The target is a CesD/SycD/LcrH family type III secretion system chaperone from Endonucleobacter.

Target sequence: MQETHISGKNLSDKRLWLAYLAQGGTLRERRGLSQNQMDTIYQAGFGYYSSKNYKESLVIFKYLSLLDHRNYSYLLGLGVTLKEIKQYNEALAVLGCAIHIDATDPRAYICMAACMIELNNFTDAAVFLHKAEGKAKKSTKWIGELHQIKKLKPFTNNN

Starting nanobody, numbered sequentially along the chain: QVQLQESGGGTVQPGGSLKLSCSAAPETYKRLFNVGWFRQAPGQEREFVAGINLLADKTYYADSVKGRFTISRDNAMNAVYLQMNSVKAEDTAVYYCAATLVYSSRLSPEDADYWGQGTQVTVSS

Modelled complex:
Amino acid sequence: MQETHISGKNLSDKRLWLAYLAQGGTLRERRGLSQNQMDTIYQAGFGYYSSKNYKESLVIFKYLSLLDHRNYSYLLGLGVTLKEIKQYNEALAVLGCAIHIDATDPRAYICMAACMIELNNFTDAAVFLHKAEGKAKKSTKWIGELHQIKKLKPFTNNN
Amino acid sequence: QVQLQESGGGTVQPGGSLKLSCSAAPETYKRLFNVGWFRQAPGQEREFVAGINLLADKTYYADSVKGRFTISRDNAMNAVYLQMNSVKAEDTAVYYCAATLVYSSRLSPEDADYWGQGTQVTVSS
Repeated sequence: MQETHISGKNLSDKRLWLAYLAQGGTLRERRGLSQNQMDTIYQAGFGYYSSKNYKESLVIFKYLSLLDHRNYSYLLGLGVTLKEIKQYNEALAVLGCAIHIDATDPRAYICMAACMIELNNFTDAAVFLHKAEGKAKKSTKWIGELHQIKKLKPFTNNN
Repeated sequence: QVQLQESGGGTVQPGGSLKLSCSAAPETYKRLFNVGWFRQAPGQEREFVAGINLLADKTYYADSVKGRFTISRDNAMNAVYLQMNSVKAEDTAVYYCAATLVYSSRLSPEDADYWGQGTQVTVSS
């Protein structure tokens, strides 16, 4: 991540865009995109993910995360897509950022645990599933996530 | 600008105790995944001492300090501490705090995004 300070104007250089985002600016602010426009792009990314078109989903969620790098849903979408294409370490990095945005949502913890299982890090996976369970129990809206956690727990005992 | 502030160094007798602190601005601290210490004695390579994975709540130690040093965190103070007990002459070194902005299970010097300026610990009789 670059440490230079730049305005949102004249962000044609990719390096300048990265520095702008590092300062807390978003590409969305530069382009003037409405929330409705962002939602439309998000639904397209979600649609590709749901159809198992992960290469397309990846492009969309990368784009969304560049436009607004402080959005939990975009980071989660990017992270789950990276997991599906087996880029587990990259998924962990993005999902960690999602947790820093909203530590109360169990979904990023669950996905991180799934990545950790695939990397044979069973002790960390168990820790993350425990954390996810504590968060999911705080609301009935997470009943599906509790089910996912129960399905994953047996894998944390594998060698 | 320095992102990690170290304190607590100094001179201590063998068998004594010392507590090191590593703190950051609140916004920086909230983004960290691993925080820990490396140390470097004159003429030696920098070596890992202790670390904590803030997200997993897991601590880990070099074999040479296990049982004698304890690493801990205080989120209210945006700080991580290294409690050094039963210190030995071989613990004499400059201690550097290091931290990462990208998730990994453990702290490595190649992955550290921030380094402190170093604090001297001297164990002398």

All structures and outcomes here come from computed predictions rather than measurements.

## Round 1: CDR2 and CDR3

Making L55->V, L101->P and Y103->H in the binder is predicted to strongly disfavor binding compared with the starting design, which remains the reference. Originally, L55 rests against target I99, M112 and F128, Y103 lies against target L92, M112 and M116, and L101 has no steady partner. Smaller side chains may cover this hydrophobic surface poorly, but the variant has no reliable pose to confirm it.

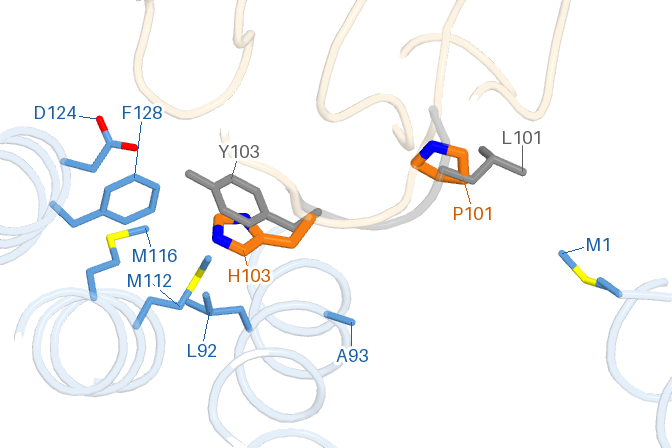
Y103->H and L101->P overlaid on the reference pose near target L92, M112 and M116, with old side chains gray, new ones orange and target residues blue. Only one of the repeated predictions is pictured each time, with dashes for its possible hydrogen bonds; the description keeps to bonds found in a majority of the models.

## Round 2: CDR1 and CDR3

The E27->Y, R31->A and V102->L mutations compromise predicted affinity. In the reference, E27 has no stable contact, R31 makes a backbone hydrogen bond to target H100, and V102 touches target A93. The variant cannot be placed confidently, so the cause is unresolved.

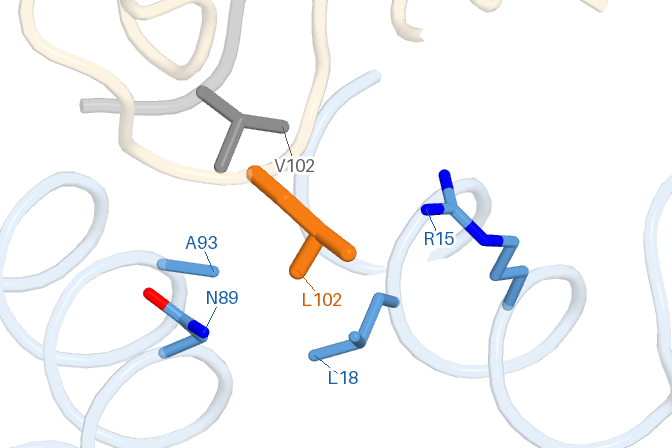
V102->L near target R15, L18, N89 and A93.

## Round 3: Position 103

Y103->I is predicted to be strongly affinity-reducing, and it yields no dependable pose. Isoleucine is hydrophobic but short and branched, so it probably cannot span target L92, M112 and M116 as the aromatic ring does.

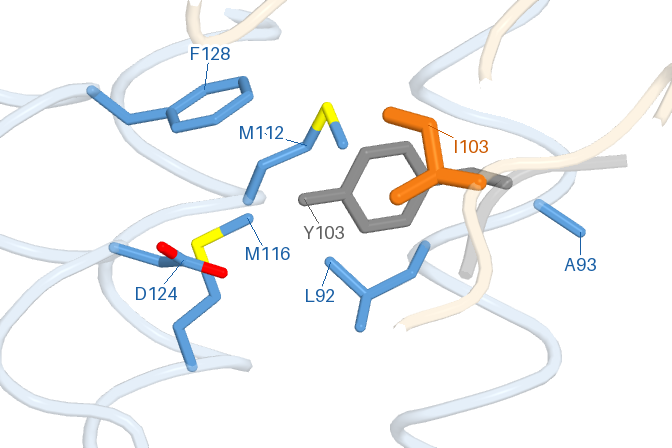
Y103->I overlaid on the reference pose near target L92, M112 and M116.

## Round 4: Size and charge

Together, L55->W, K58->E and S105->R strongly disfavor modelled binding and leave the pose uncertain. K58 normally hydrogen-bonds to target T123 and forms a salt bridge with target D124, which glutamate could repel. Tryptophan may also crowd the L55 site, and arginine may disrupt the hydrogen bond from S105 to target N121.

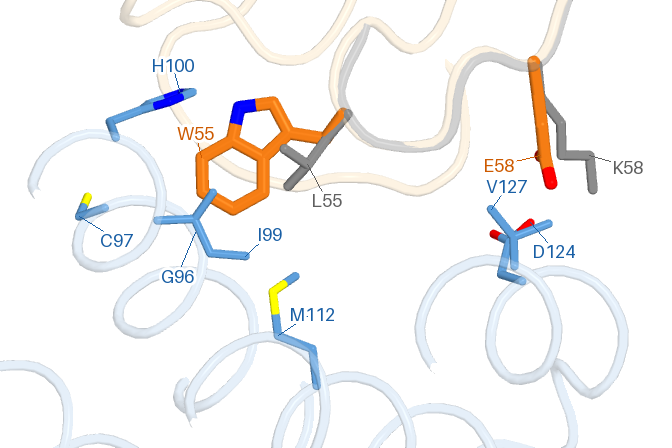
L55->W and K58->E overlaid on the reference pose near target I99, M112 and D124.

## Round 5: Position 32

The L32->E mutation compromises expected affinity, and no clear pose emerges. L32 only grazes target H100, so direct contact explains little. A charge here might unsettle the CDR1 loop.

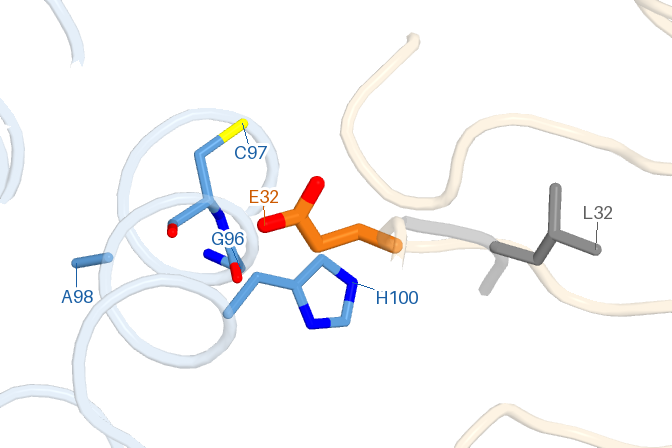
L32->E overlaid on the reference pose near target G96, C97 and H100.

## Round 6: Position 56

A56->I is computed to be strongly affinity-enhancing, and this variant becomes the reference. Alanine scarcely reaches target V127, F128 and K131, whereas isoleucine packs against all three and target D124. The larger hydrophobic side chain probably fills unused space along this helix.

The pose also shifts. Binder R31 hydrogen-bonds to the backbone of target Q23, binder L101 touches that same residue, and binder V102 meets target A19. The improvement comes despite losing the salt bridge between binder D57 and target K131.

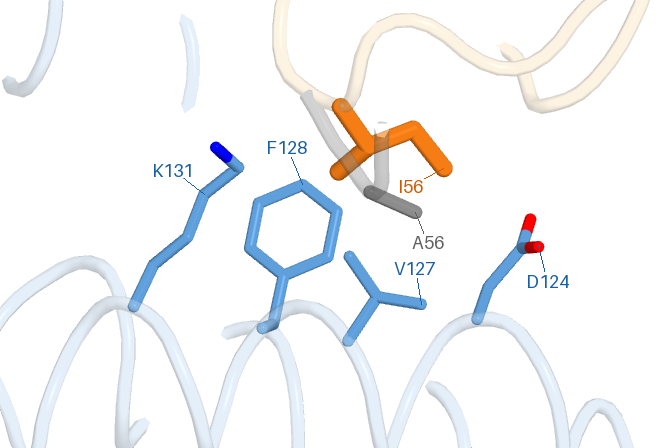
A56->I beside target D124, V127, F128 and K131.

## Round 7: Ring size at 103

Y103->W in the binder's CDR3 is predicted to strongly disfavor binding. Both rings contact target L92, M112, M116 and F128, but binder R31 loses its hydrogen bond to target Q23, and binder S105 loses those to target N121 and D124. In this setting, accommodating the larger ring appears to cost polar contacts elsewhere.

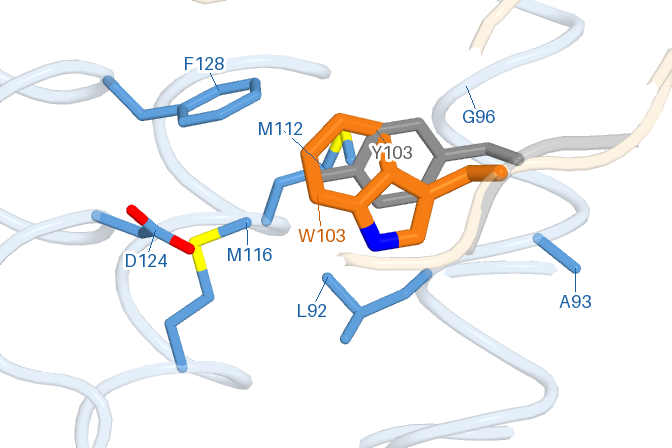
Y103->W among target L92, M112, M116 and F128.

## Round 8: Across the three loops

The L32->I, L55->I and Y103->W mutations severely compromise predicted affinity. In the reference, L32 brushes target H100, while L55 and Y103 share the surface around target M112 and F128. Tryptophan is a plausible cause given round 7, but the variant lacks a trustworthy pose and neither isoleucine is tested alone.

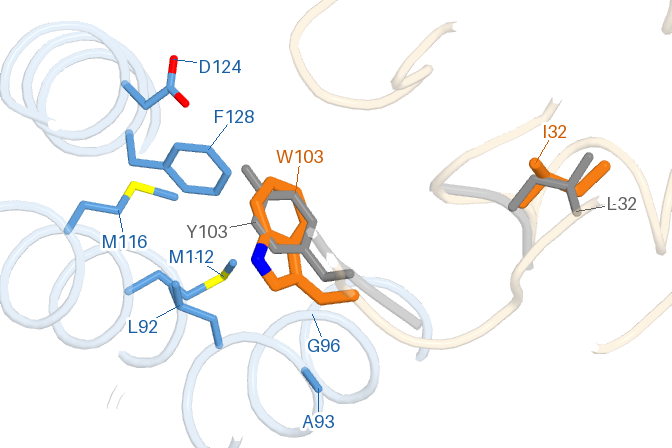
Y103->W and L32->I with target L92, G96, M112 and F128.

## Round 9: Aliphatic side chains

The combination K30->L, L55->I and L101->V is modelled as affinity-enhancing and joins A56->I in the reference. L30 settles against target H100, which lysine hardly reached. I55 keeps target I99, M112 and F128, adding contact with target G96 and a backbone hydrogen bond to target Y109. V101 gives up the contact with target Q23.

As the pose shifts, target H100 gains a backbone hydrogen bond from binder L32 and packing from binder L54. Binder F33 moves from target H100 to A93, R31 loses its bond to target Q23, and I56 stops packing against target K131. A closer fit to the helix bearing H100 may explain the gain, though no single mutation can be credited.

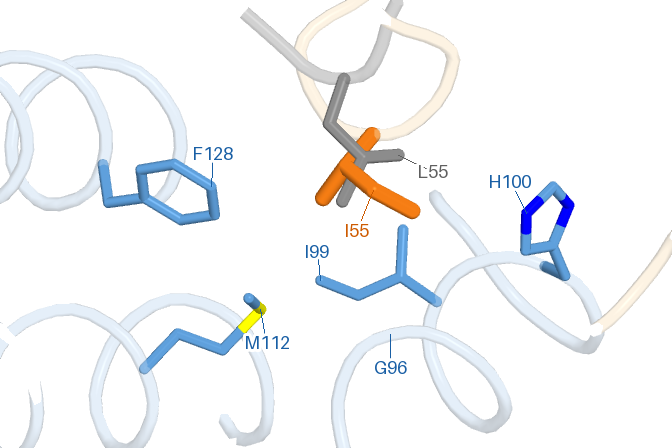
L55->I beside target G96, I99, H100, M112 and F128.

## Round 10: Positions 29, 30 and 103

Introducing Y29->L, L30->F and Y103->W strongly disfavors computed binding. F30 extends from target H100 to C97 and I101, and W103 retains tyrosine's contacts with target M116, D124 and F128 while adding L92. However, L29 largely loses the packing of Y29 against target H100. That loss may outweigh the additions, although the larger rings could carry their own cost.

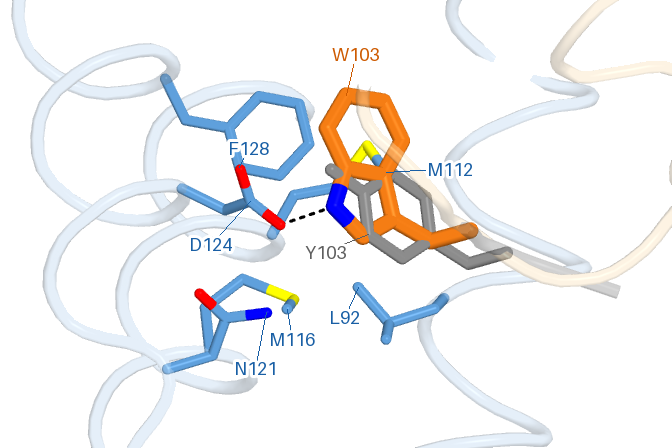
Y103->W near target L92, M116, D124 and F128.

## Round 11: Positions 32, 100 and 103

The L32->I, T100->N and Y103->W mutations boost predicted affinity, and all three enter the reference. I32 keeps the backbone hydrogen bond to target H100, and binder position 100 has no steady target contact before or after. Like tyrosine, W103 lies against target M116, D124 and F128 and hydrogen-bonds to D124.

Elsewhere, target H100 gains a backbone hydrogen bond from binder Y29 and packing from binder I55, while F33 loses target A93 and I55 loses target M112. These contacts do not clearly explain the gain. The reference now contains every mutation from round 8, which suggests that their effects depend on the surrounding sequence and pose.

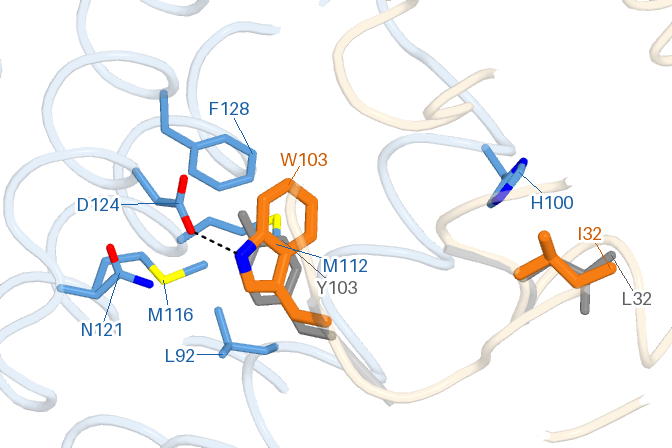
Y103->W and L32->I with target H100, M116, D124 and F128.

## Round 12: Positions 30, 31 and 103

The set L30->W, R31->G and W103->K is predicted to be strongly affinity-reducing, with no convincing pose. In the reference, L30 fits against target R70, H100 and I101, and R31 skims target C97. Lysine at 103 might pair with target D124, but lacks a broad ring to cover target M116 and F128. Extra bulk and flexibility in CDR1 could also contribute.

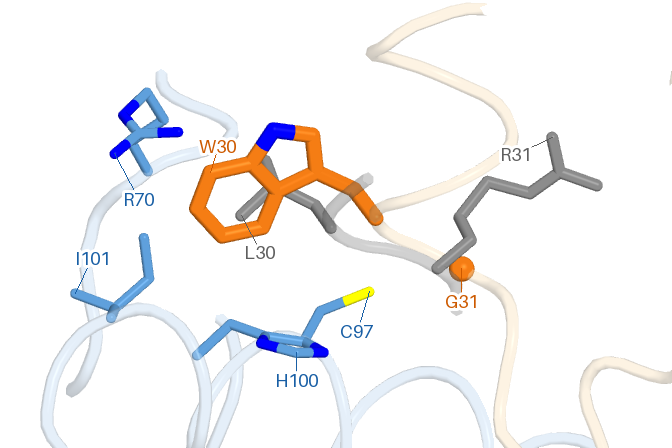
L30->W and R31->G near target R70, C97, H100 and I101.

## Round 13: CDR1 and CDR2

Making Y29->I, F33->Y and L54->F is expected to strongly disfavor binding. I29 keeps the backbone hydrogen bond to target H100 but loses the packing. Y33 trades contact with target G96 for a hydrogen bond to the backbone of target L92. F54 still touches target H100, while binder I55 no longer does. Poorer enclosure of that histidine is one plausible cause.

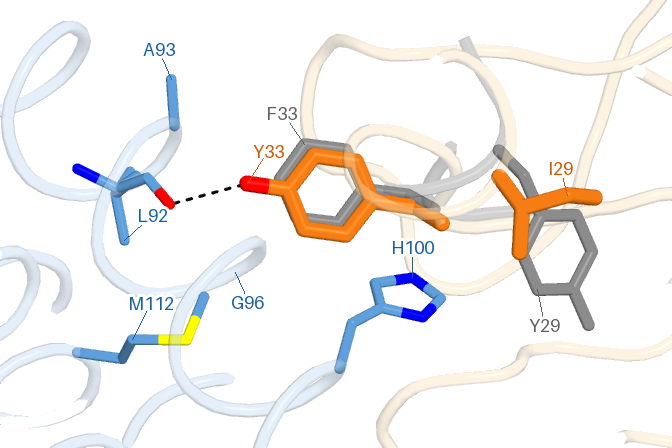
F33->Y and Y29->I near target L92, G96 and H100.

## Round 14: Position 27

The E27->D mutation leaves predicted affinity about the same and is not carried forward. Aspartate preserves the hydrogen bond to target H69 and adds a salt bridge with target R70. The cost of drawing charges away from water may offset their attraction.

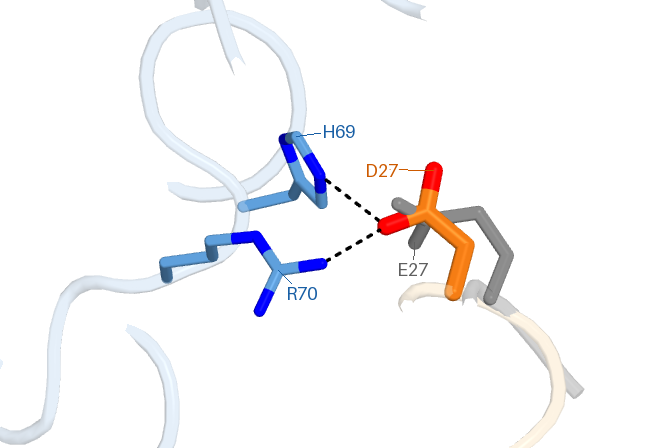
E27->D beside target H69 and R70.

## Round 15: Position 29

Y29->N is computed to be strongly affinity-reducing. The backbone hydrogen bond to target H100 survives, but the packing disappears. This single mutation isolates the tyrosine side chain and suggests, in agreement with rounds 10 and 13, that its ring matters against the histidine.

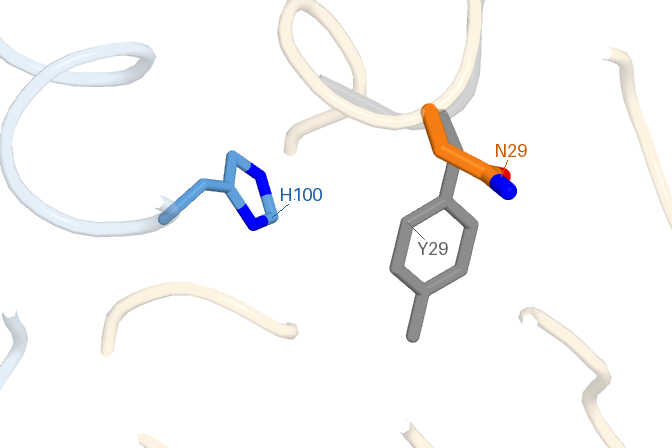
Y29->N beside target H100.

## Round 16: Along CDR1

Y29->V, L30->V and I32->L together disfavor modelled binding. Positions 29 and 32 keep their backbone hydrogen bonds to target H100, but V29 no longer packs there. The shorter V30 reaches target H100 while losing R70 and I101, so reduced side-chain coverage is again a likely cause.

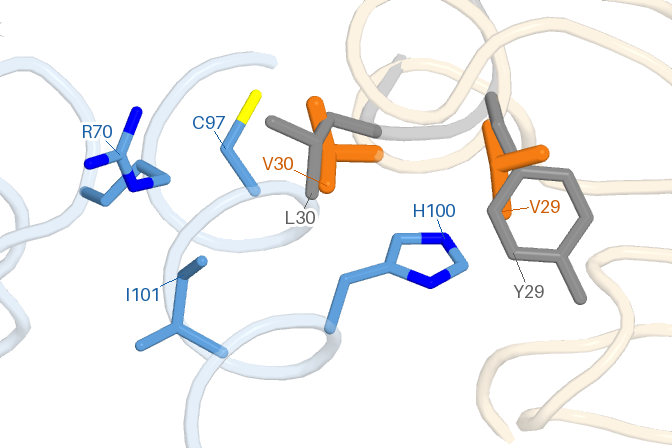
L30->V and Y29->V near target R70, H100 and I101.

## Round 17: Position 31

The R31->K mutation has little effect on predicted affinity, and the reference stands. Both side chains are positive and only brush target C97, so the interface probably changes very little.

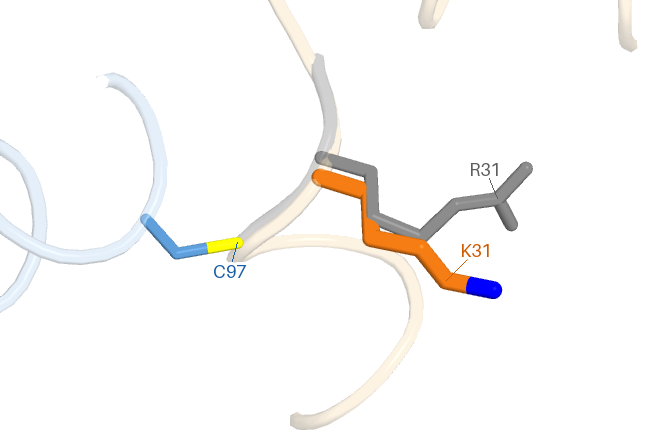
R31->K beside target C97.

## What the predictions favor

The best design comes from round 11 and is predicted to bind far better than the start, with a confidently modelled interface. It carries K30->L, L32->I, L55->I, A56->I, T100->N, L101->V and Y103->W.

Final sequence: QVQLQESGGGTVQPGGSLKLSCSAAPETYLRIFNVGWFRQAPGQEREFVAGINLIIDKTYYADSVKGRFTISRDNAMNAVYLQMNSVKAEDTAVYYCAANVVWSSRLSPEDADYWGQGTQVTVSS

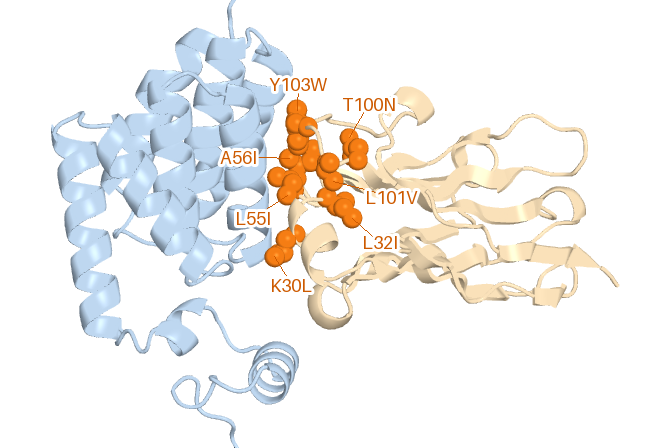
The final complex, with the target pale blue, the binder pale orange and side chains that differ from the start as orange spheres.

The predictions favor surrounding target H100 with binder Y29, L30, L54 and I55, supported by backbone hydrogen bonds from positions 29 and 32. In CDR2 they favor branched hydrophobic side chains: I55 against target G96, I99 and F128, and I56, the only gain isolated by a single mutation, against target V127 and F128. Binder position 103 suits a large aromatic ring that covers target M116 and F128 and hydrogen-bonds to target D124, with the choice of tyrosine or tryptophan depending on context.

Binder positions 27 and 31 tolerate the charge-preserving swaps tried. The predictions argue against removing the ring at 29 or 103, or placing an acid at 32. Extra bulk at 30, 54 or 55 and charge reversal at 58 also warrant caution, though these appear only alongside other mutations.